Side-chain replacements in a minibinder against an Anaerospora hongkongensis outer membrane protein

The target is an outer membrane protein beta-barrel domain-containing protein from Anaerospora hongkongensis, possibly a single domain of it: MQFFQKMLILFLLTVASTTPAWAMQVNNLEEGESAAGVSFGDKTKSYYIESKIGEAFTLGLQGANWKNGYDITNLYGQFTLNGSEDMRGILGTKHLDASSRAYLGIIAQKELSSEWVSYTIGAIGRGFQELQVGVNYQINDRNYLNVSYLFLNHKGGSNDLDIGVTYKF

The starting design is an 83-residue minibinder: FVEEMLKFIKENPDFFNGLSLEAQMWIYFVLVLEARAQGEDNPEAKEEYKKIYKKYLEAMKGKDSPATQFSKKFFKFPSKLVN

Structure prediction before any mutation:
Amino acid sequence: MQFFQKMLILFLLTVASTTPAWAMQVNNLEEGESAAGVSFGDKTKSYYIESKIGEAFTLGLQGANWKNGYDITNLYGQFTLNGSEDMRGILGTKHLDASSRAYLGIIAQKELSSEWVSYTIGAIGRGFQELQVGVNYQINDRNYLNVSYLFLNHKGGSNDLDIGVTYKF
Amino acid sequence: FVEEMLKFIKENPDFFNGLSLEAQMWIYFVLVLEARAQGEDNPEAKEEYKKIYKKYLEAMKGKDSPATQFSKKFFKFPSKLVN
Repeated sequence: MQFFQKMLILFLLTVASTTPAWAMQVNNLEEGESAAGVSFGDKTKSYYIESKIGEAFTLGLQGANWKNGYDITNLYGQFTLNGSEDMRGILGTKHLDASSRAYLGIIAQKELSSEWVSYTIGAIGRGFQELQVGVNYQINDRNYLNVSYLFLNHKGGSNDLDIGVTYKF
Repeated sequence: FVEEMLKFIKENPDFFNGLSLEAQMWIYFVLVLEARAQGEDNPEAKEEYKKIYKKYLEAMKGKDSPATQFSKKFFKFPSKLVN
């Protein structure tokens, strides 16, 4: 099992070099709070800002720069499902080069402890499907460390490992 | 995408109406944007946004926090875009 798992991880890392991808961070904000952060993957860097502007709605904007010159902008809204922050819908629009497309996603999260939150994001848009798994670690009251893994299906599979930091304010 | 989302909303009214007003406005606004990106106009999504925006403004009466003030300003912009 350990050998097969290691081989699968190596294969997925190799495939990650073939398509642009970046991870979204999942925060637990109170109304009126905002978060901003940066993230670094093998081929990307990204930055975002989001704000909880309603009791159950967060508005966010994310930008990413791809090593090969692609720029991506993502304007998104996250909203609670079933009255819980542990299940959220995402609806957003991604602008890639000269084309924009809507996408729909679902966040499921689980608070593992007072400092650790794990999450999964599934998303679908025109010509792509994404699955992301990640963890957030609370360093202190305002600072979080994020590690996440993205699987993207767009004309073939790819993946990306991202490490990021978030400042809540 | 737009027509599928509109069908889903019509077929699942309890689910959609259980979302916050901000989420309802956002959903219809994104549908308006996606339709326009494909060279189309969707009057149903536009009218539904306007209806929900009126409900939102009524619900926000007496709320003056900085977050609420920003939220009111933000959702006013799509309201103007859909006119």

The site lies mainly on the target's strands, where Ile53, Phe57, Leu59, Phe79, Leu91 and Ala102 form a largely hydrophobic surface, with Leu81 and Arg126 in loops. The binder meets it chiefly through helix 3, including Trp26 and Glu34, and helix 5, including Phe70, Phe74 and Phe75. All structures and binding effects described here come from computation, and none was measured.

Each variant is built on the running best and compared with it. Replacements always refer to binder residues.

(1) Ala23Phe is predicted to impair binding. In the starting design, this helix 3 alanine rests against target Phe79, whereas the variant cannot be placed on the target with confidence. A methyl group probably suits the close approach of helix to strand, leaving too little room for a ring. The starting design is kept.

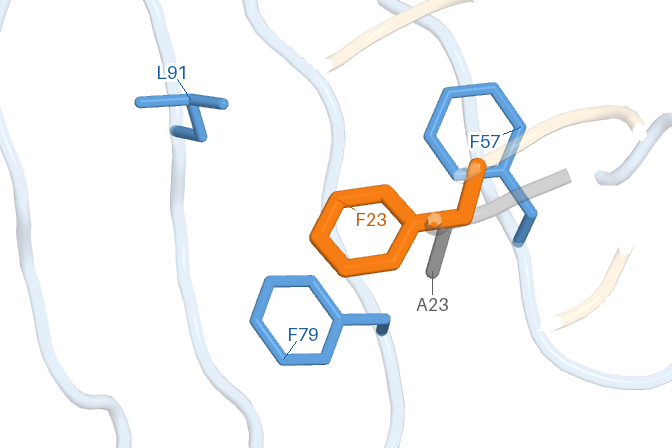
Ala23Phe near target Phe57, Phe79 and Leu91, with the old side chain in gray, the new one in orange and target residues in blue. In every panel, a dashed line is a polar contact in that particular model; some don't hold up in repeat predictions, and the text doesn't count them.

(2) Phe15Ile, Val30Arg and Ser71Trp together give a large predicted loss. The original residues contact target Leu81, Leu91 and Ile53, respectively, and no reliable binding arrangement emerges without them. Arginine brings charge to a hydrophobic contact, tryptophan adds considerable bulk, and isoleucine removes an aromatic ring. Any of these could be responsible, and none is retained.

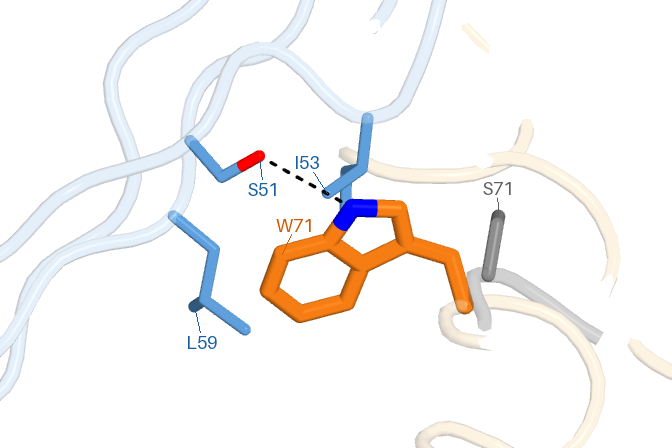
Ser71Trp with target Ser51, Ile53 and Leu59.

(3) For Leu19Lys, Glu34Met and Ala37Asp, the predicted effect is strongly negative. Binder Leu19 lies against target Phe79, and binder Ala37 only grazes target Ser100. Binder Glu34 contacts target Ala102, hydrogen-bonds to its backbone and forms a salt bridge with target Arg126. The variant's placement is uncertain, but methionine cannot supply that salt bridge, and lysine is a poor substitute in hydrophobic packing. The running best is unchanged.

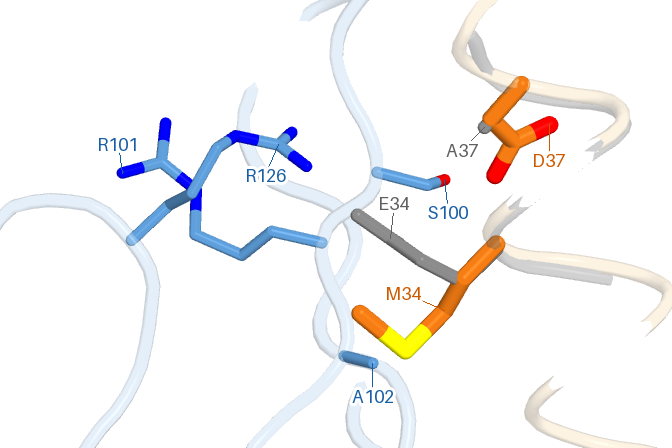
Glu34Met and Ala37Asp, superimposed on the earlier design's pose, with target Ser100, Arg101, Ala102 and Arg126.

(4) The combination of Glu47Lys, Gly62Asp and Ala67Asn is predicted to improve binding. Binder positions 47 and 62 make no lasting target contact before or after. In helix 5, Ala67 only brushes target Gly32, Lys52 and Ile53, while Asn67 packs against Gly32 and Ile53 and hydrogen-bonds to the Ile53 backbone. A compact amide suits an accessible strand backbone, making this the likeliest source of the gain, although it is not tested alone. All three replacements enter the running best.

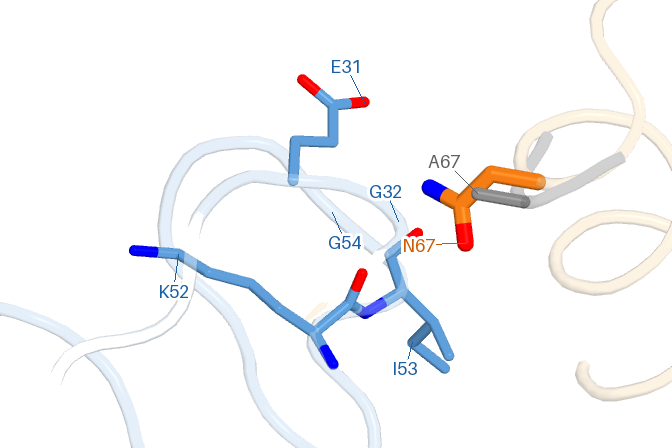
Ala67Asn with target Glu31, Gly32, Lys52, Ile53 and Gly54.

(5) Asn67Phe produces a large predicted loss. The asparagine's contacts with target Gly32 and Ile53 give way to a complex that cannot be modelled reliably. Phenylalanine has no side-chain group for the backbone hydrogen bond, but neither does the original alanine, so crowding by the ring probably contributes. Asn67 stays.

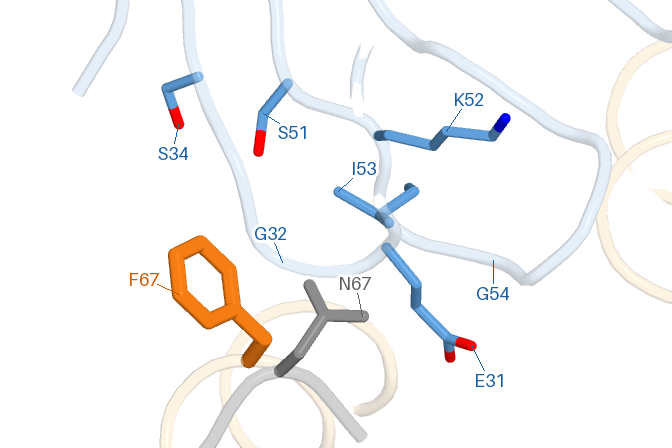
Asn67Phe with target Glu31, Gly32, Ser34, Ser51, Lys52, Ile53 and Gly54.

(6) Val30Gln, Glu34Asp and Phe74Ser are predicted to impair binding severely, and the variant has no dependable position on the target. Polar side chains replace the binder's hydrophobic contacts with target Leu91 and Leu59. Aspartate preserves the charge at binder position 34 but is shorter, and may not reach both the target's Ala102 backbone and Arg126. These effects cannot be separated, and the set is discarded.

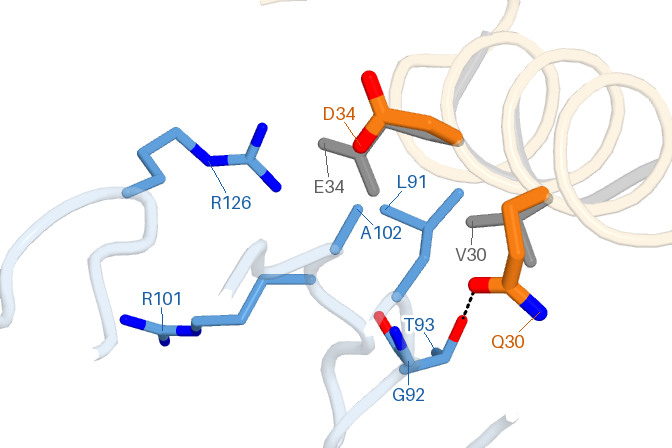
Val30Gln and Glu34Asp with target Leu91, Gly92, Thr93, Arg101, Ala102 and Arg126.

(7) With Ser20Phe, Ala23Leu and Glu34Phe, the predicted effect is strongly negative. Binder Ser20 originally skims target Ala56 and Phe57, and the new contacts cannot be assigned with confidence. The variant enlarges binder position 23 beside target Phe79 and removes the carboxylate that pairs with target Arg126. Crowding and lost polar bonds are both plausible causes. The running best stands.

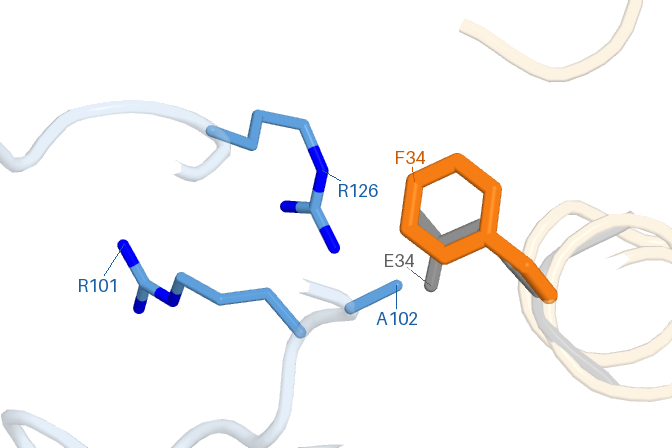
Glu34Phe, superimposed on the earlier design's pose, with target Arg101, Ala102 and Arg126.

(8) Asn42Ser gives a predicted loss. Neither side chain at this binder loop position is in steady contact with the target, so the contacts do not explain the result. Asn42 is kept.

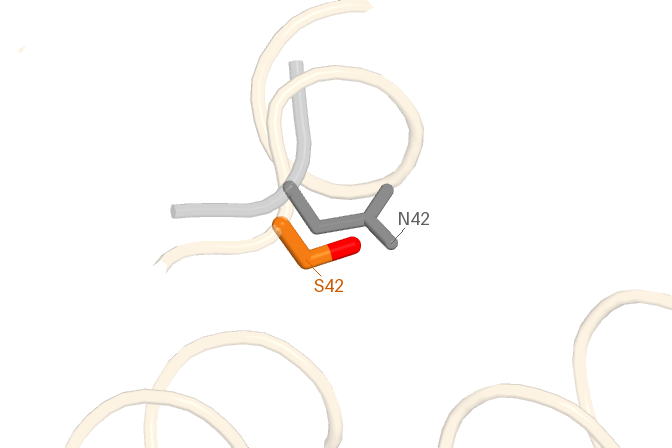
Asn42Ser, with no target residue near enough to be drawn.

(9) Ser20Ala, Asn67Lys and Phe75Ser are together predicted to impair binding. Binder Ala20 only grazes target Ala56. Binder Lys67 contacts target Glu31 and Gly32, and its backbone hydrogen bond goes to Glu31 instead of Ile53. Binder Ser75 loses the phenylalanine's packing against target Ile53 and Phe57, and binder Glu22 loses a contact with target Gly54. The new bond apparently does not make up for a looser hold around target Ile53, and the variant is dropped.

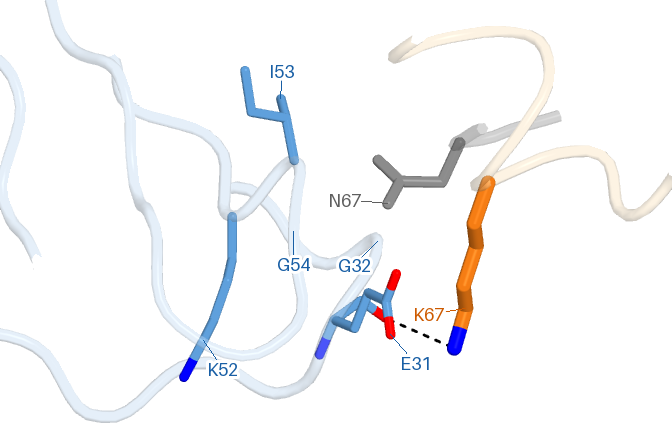
Asn67Lys with target Glu31, Gly32, Lys52, Ile53 and Gly54.

(10) Ile52Thr results in a large predicted loss. This helix 4 position has no steady target contact with either residue, yet binder Phe1 loses its packing on target Leu91, and binder Phe75 loses target Phe57. The smaller, more polar side chain may shift the helices indirectly in this particular design. Ile52 is retained.

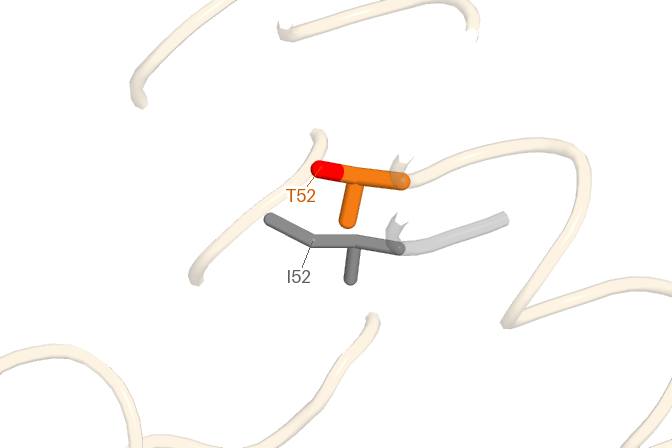
Ile52Thr, with no target residue within drawing range.

(11) For Ile27Ala, Ser71Ala and Pro78Met, the predicted effect is positive. Binder Ile27 packs against target Phe79 and Leu91, whereas Ala27 only brushes Leu91. Binder Ser71, which in the running best packs on target Ile53 and hydrogen-bonds to its backbone, becomes an alanine in light contact. Binder position 78 remains without a steady partner. The contacts of binder Phe1 with target Leu91 and binder Glu22 with target Gly54 also disappear.

These contact changes do not account for the gain. Alanine and methionine favor helices more than serine and proline do, so a better-formed helix 5 is one possibility. All three replacements are carried forward.

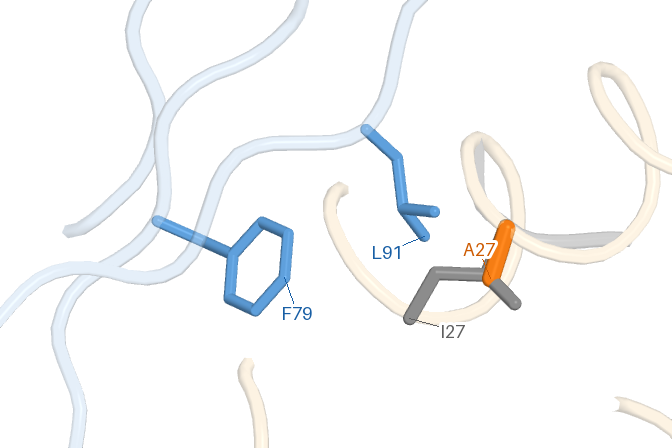
Ile27Ala with target Phe79 and Leu91.

(12) Phe1Met brings a predicted gain. At the binder's N-terminus, phenylalanine contacts target Ala102, Tyr103 and Leu104, and methionine keeps Ala102 and Tyr103. Binder Val30 also ceases to pack on target Leu91. A flexible hydrophobic side chain may fit this strand more easily than a rigid ring, though the contacts show no clear advantage. This variant becomes the running best.

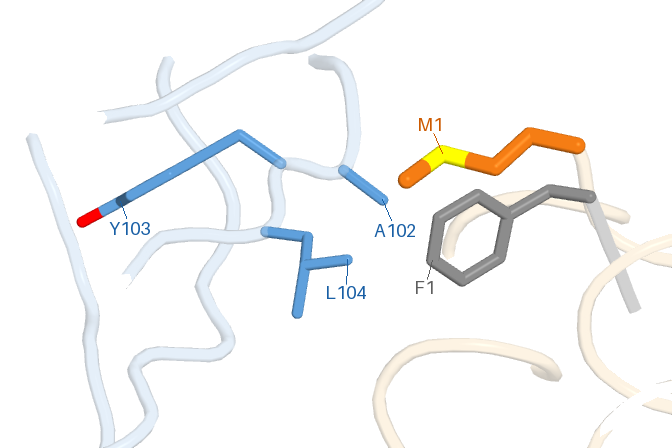
Phe1Met with target Ala102, Tyr103 and Leu104.

(13) Asn42Ser, Gln69Lys and Lys80Glu leave predicted binding essentially unchanged. None of these positions engages the target steadily, before or after. The loss seen with Asn42Ser in variant 8 does not recur, so it may depend on the surrounding sequence or be offset here. The replacements are not adopted.

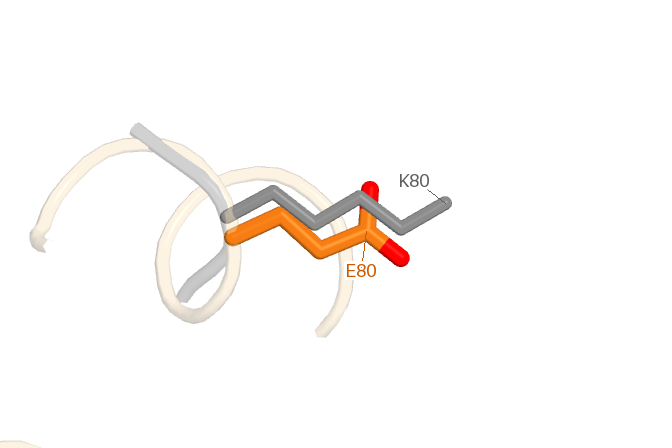
Lys80Glu, with no target residue close enough to be shown.

(14) Ile52Thr, applied to the current running best, has a neutral predicted effect. The position again lacks steady target contact. The contrast with variant 10 suggests that any need for isoleucine depends on the rest of the binder, which has since changed at positions 1, 27, 71 and 78. The running best stays as it is.

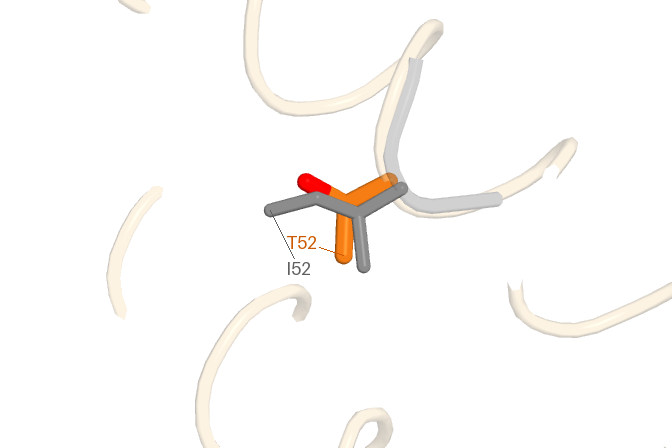
Ile52Thr, with no target residue near enough to appear.

(15) Lys80Glu alone makes no appreciable difference to predicted binding. Neither residue holds a contact with the target, which probably explains why this helix 5 position tolerates a charge reversal. Lys80 is kept.

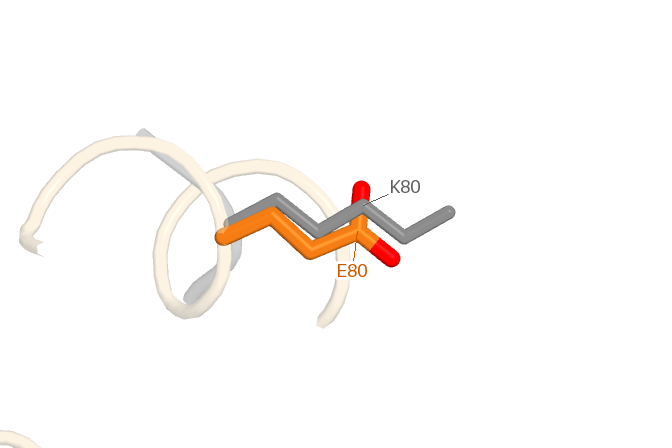
Lys80Glu, with no target residue in drawing range.

The best design overall is variant 12: MVEEMLKFIKENPDFFNGLSLEAQMWAYFVLVLEARAQGEDNPEAKKEYKKIYKKYLEAMKDKDSPNTQFAKKFFKFMSKLVN

It carries Phe1Met, Ile27Ala, Glu47Lys, Gly62Asp, Ala67Asn, Ser71Ala and Pro78Met. Its predicted gain over the starting design is large, and its interface is modelled with confidence.

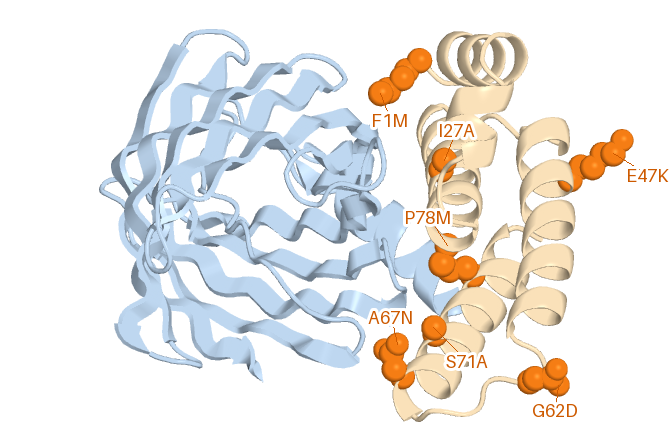
The final complex, with the target in pale blue, the binder in pale orange and side chains that differ from the start as orange spheres.

Against this target, the predictions favor a hydrophobic binder face with a few well-placed polar bonds. Binder Trp26, which is never varied, spans target Phe57, Leu59, Leu75, Tyr76, Gly77 and Leu91 and hydrogen-bonds to the Leu91 backbone. Binder Phe70, Phe74 and Phe75 cover target Ile53, Leu59 and Phe57, while binder Phe15 and Leu19 cover target Leu81 and Phe79. In the final design, binder Met1 rests on target Ala102 and Tyr103, Val30 on target Gly92 and Ala102, and Ala71 on target Ile53. The favored polar residues are binder Glu34, reaching target Arg126 and the Ala102 backbone, and binder Asn67, bonding to the target's Ile53 backbone.

The predictions favor alanine at binder position 23, accommodate it at 27 and 71, and disfavor phenylalanine at 23 and 67. They also argue against replacing Glu34, enlarging position 71 or making the hydrophobic contacts polar, although that evidence comes only from combined replacements.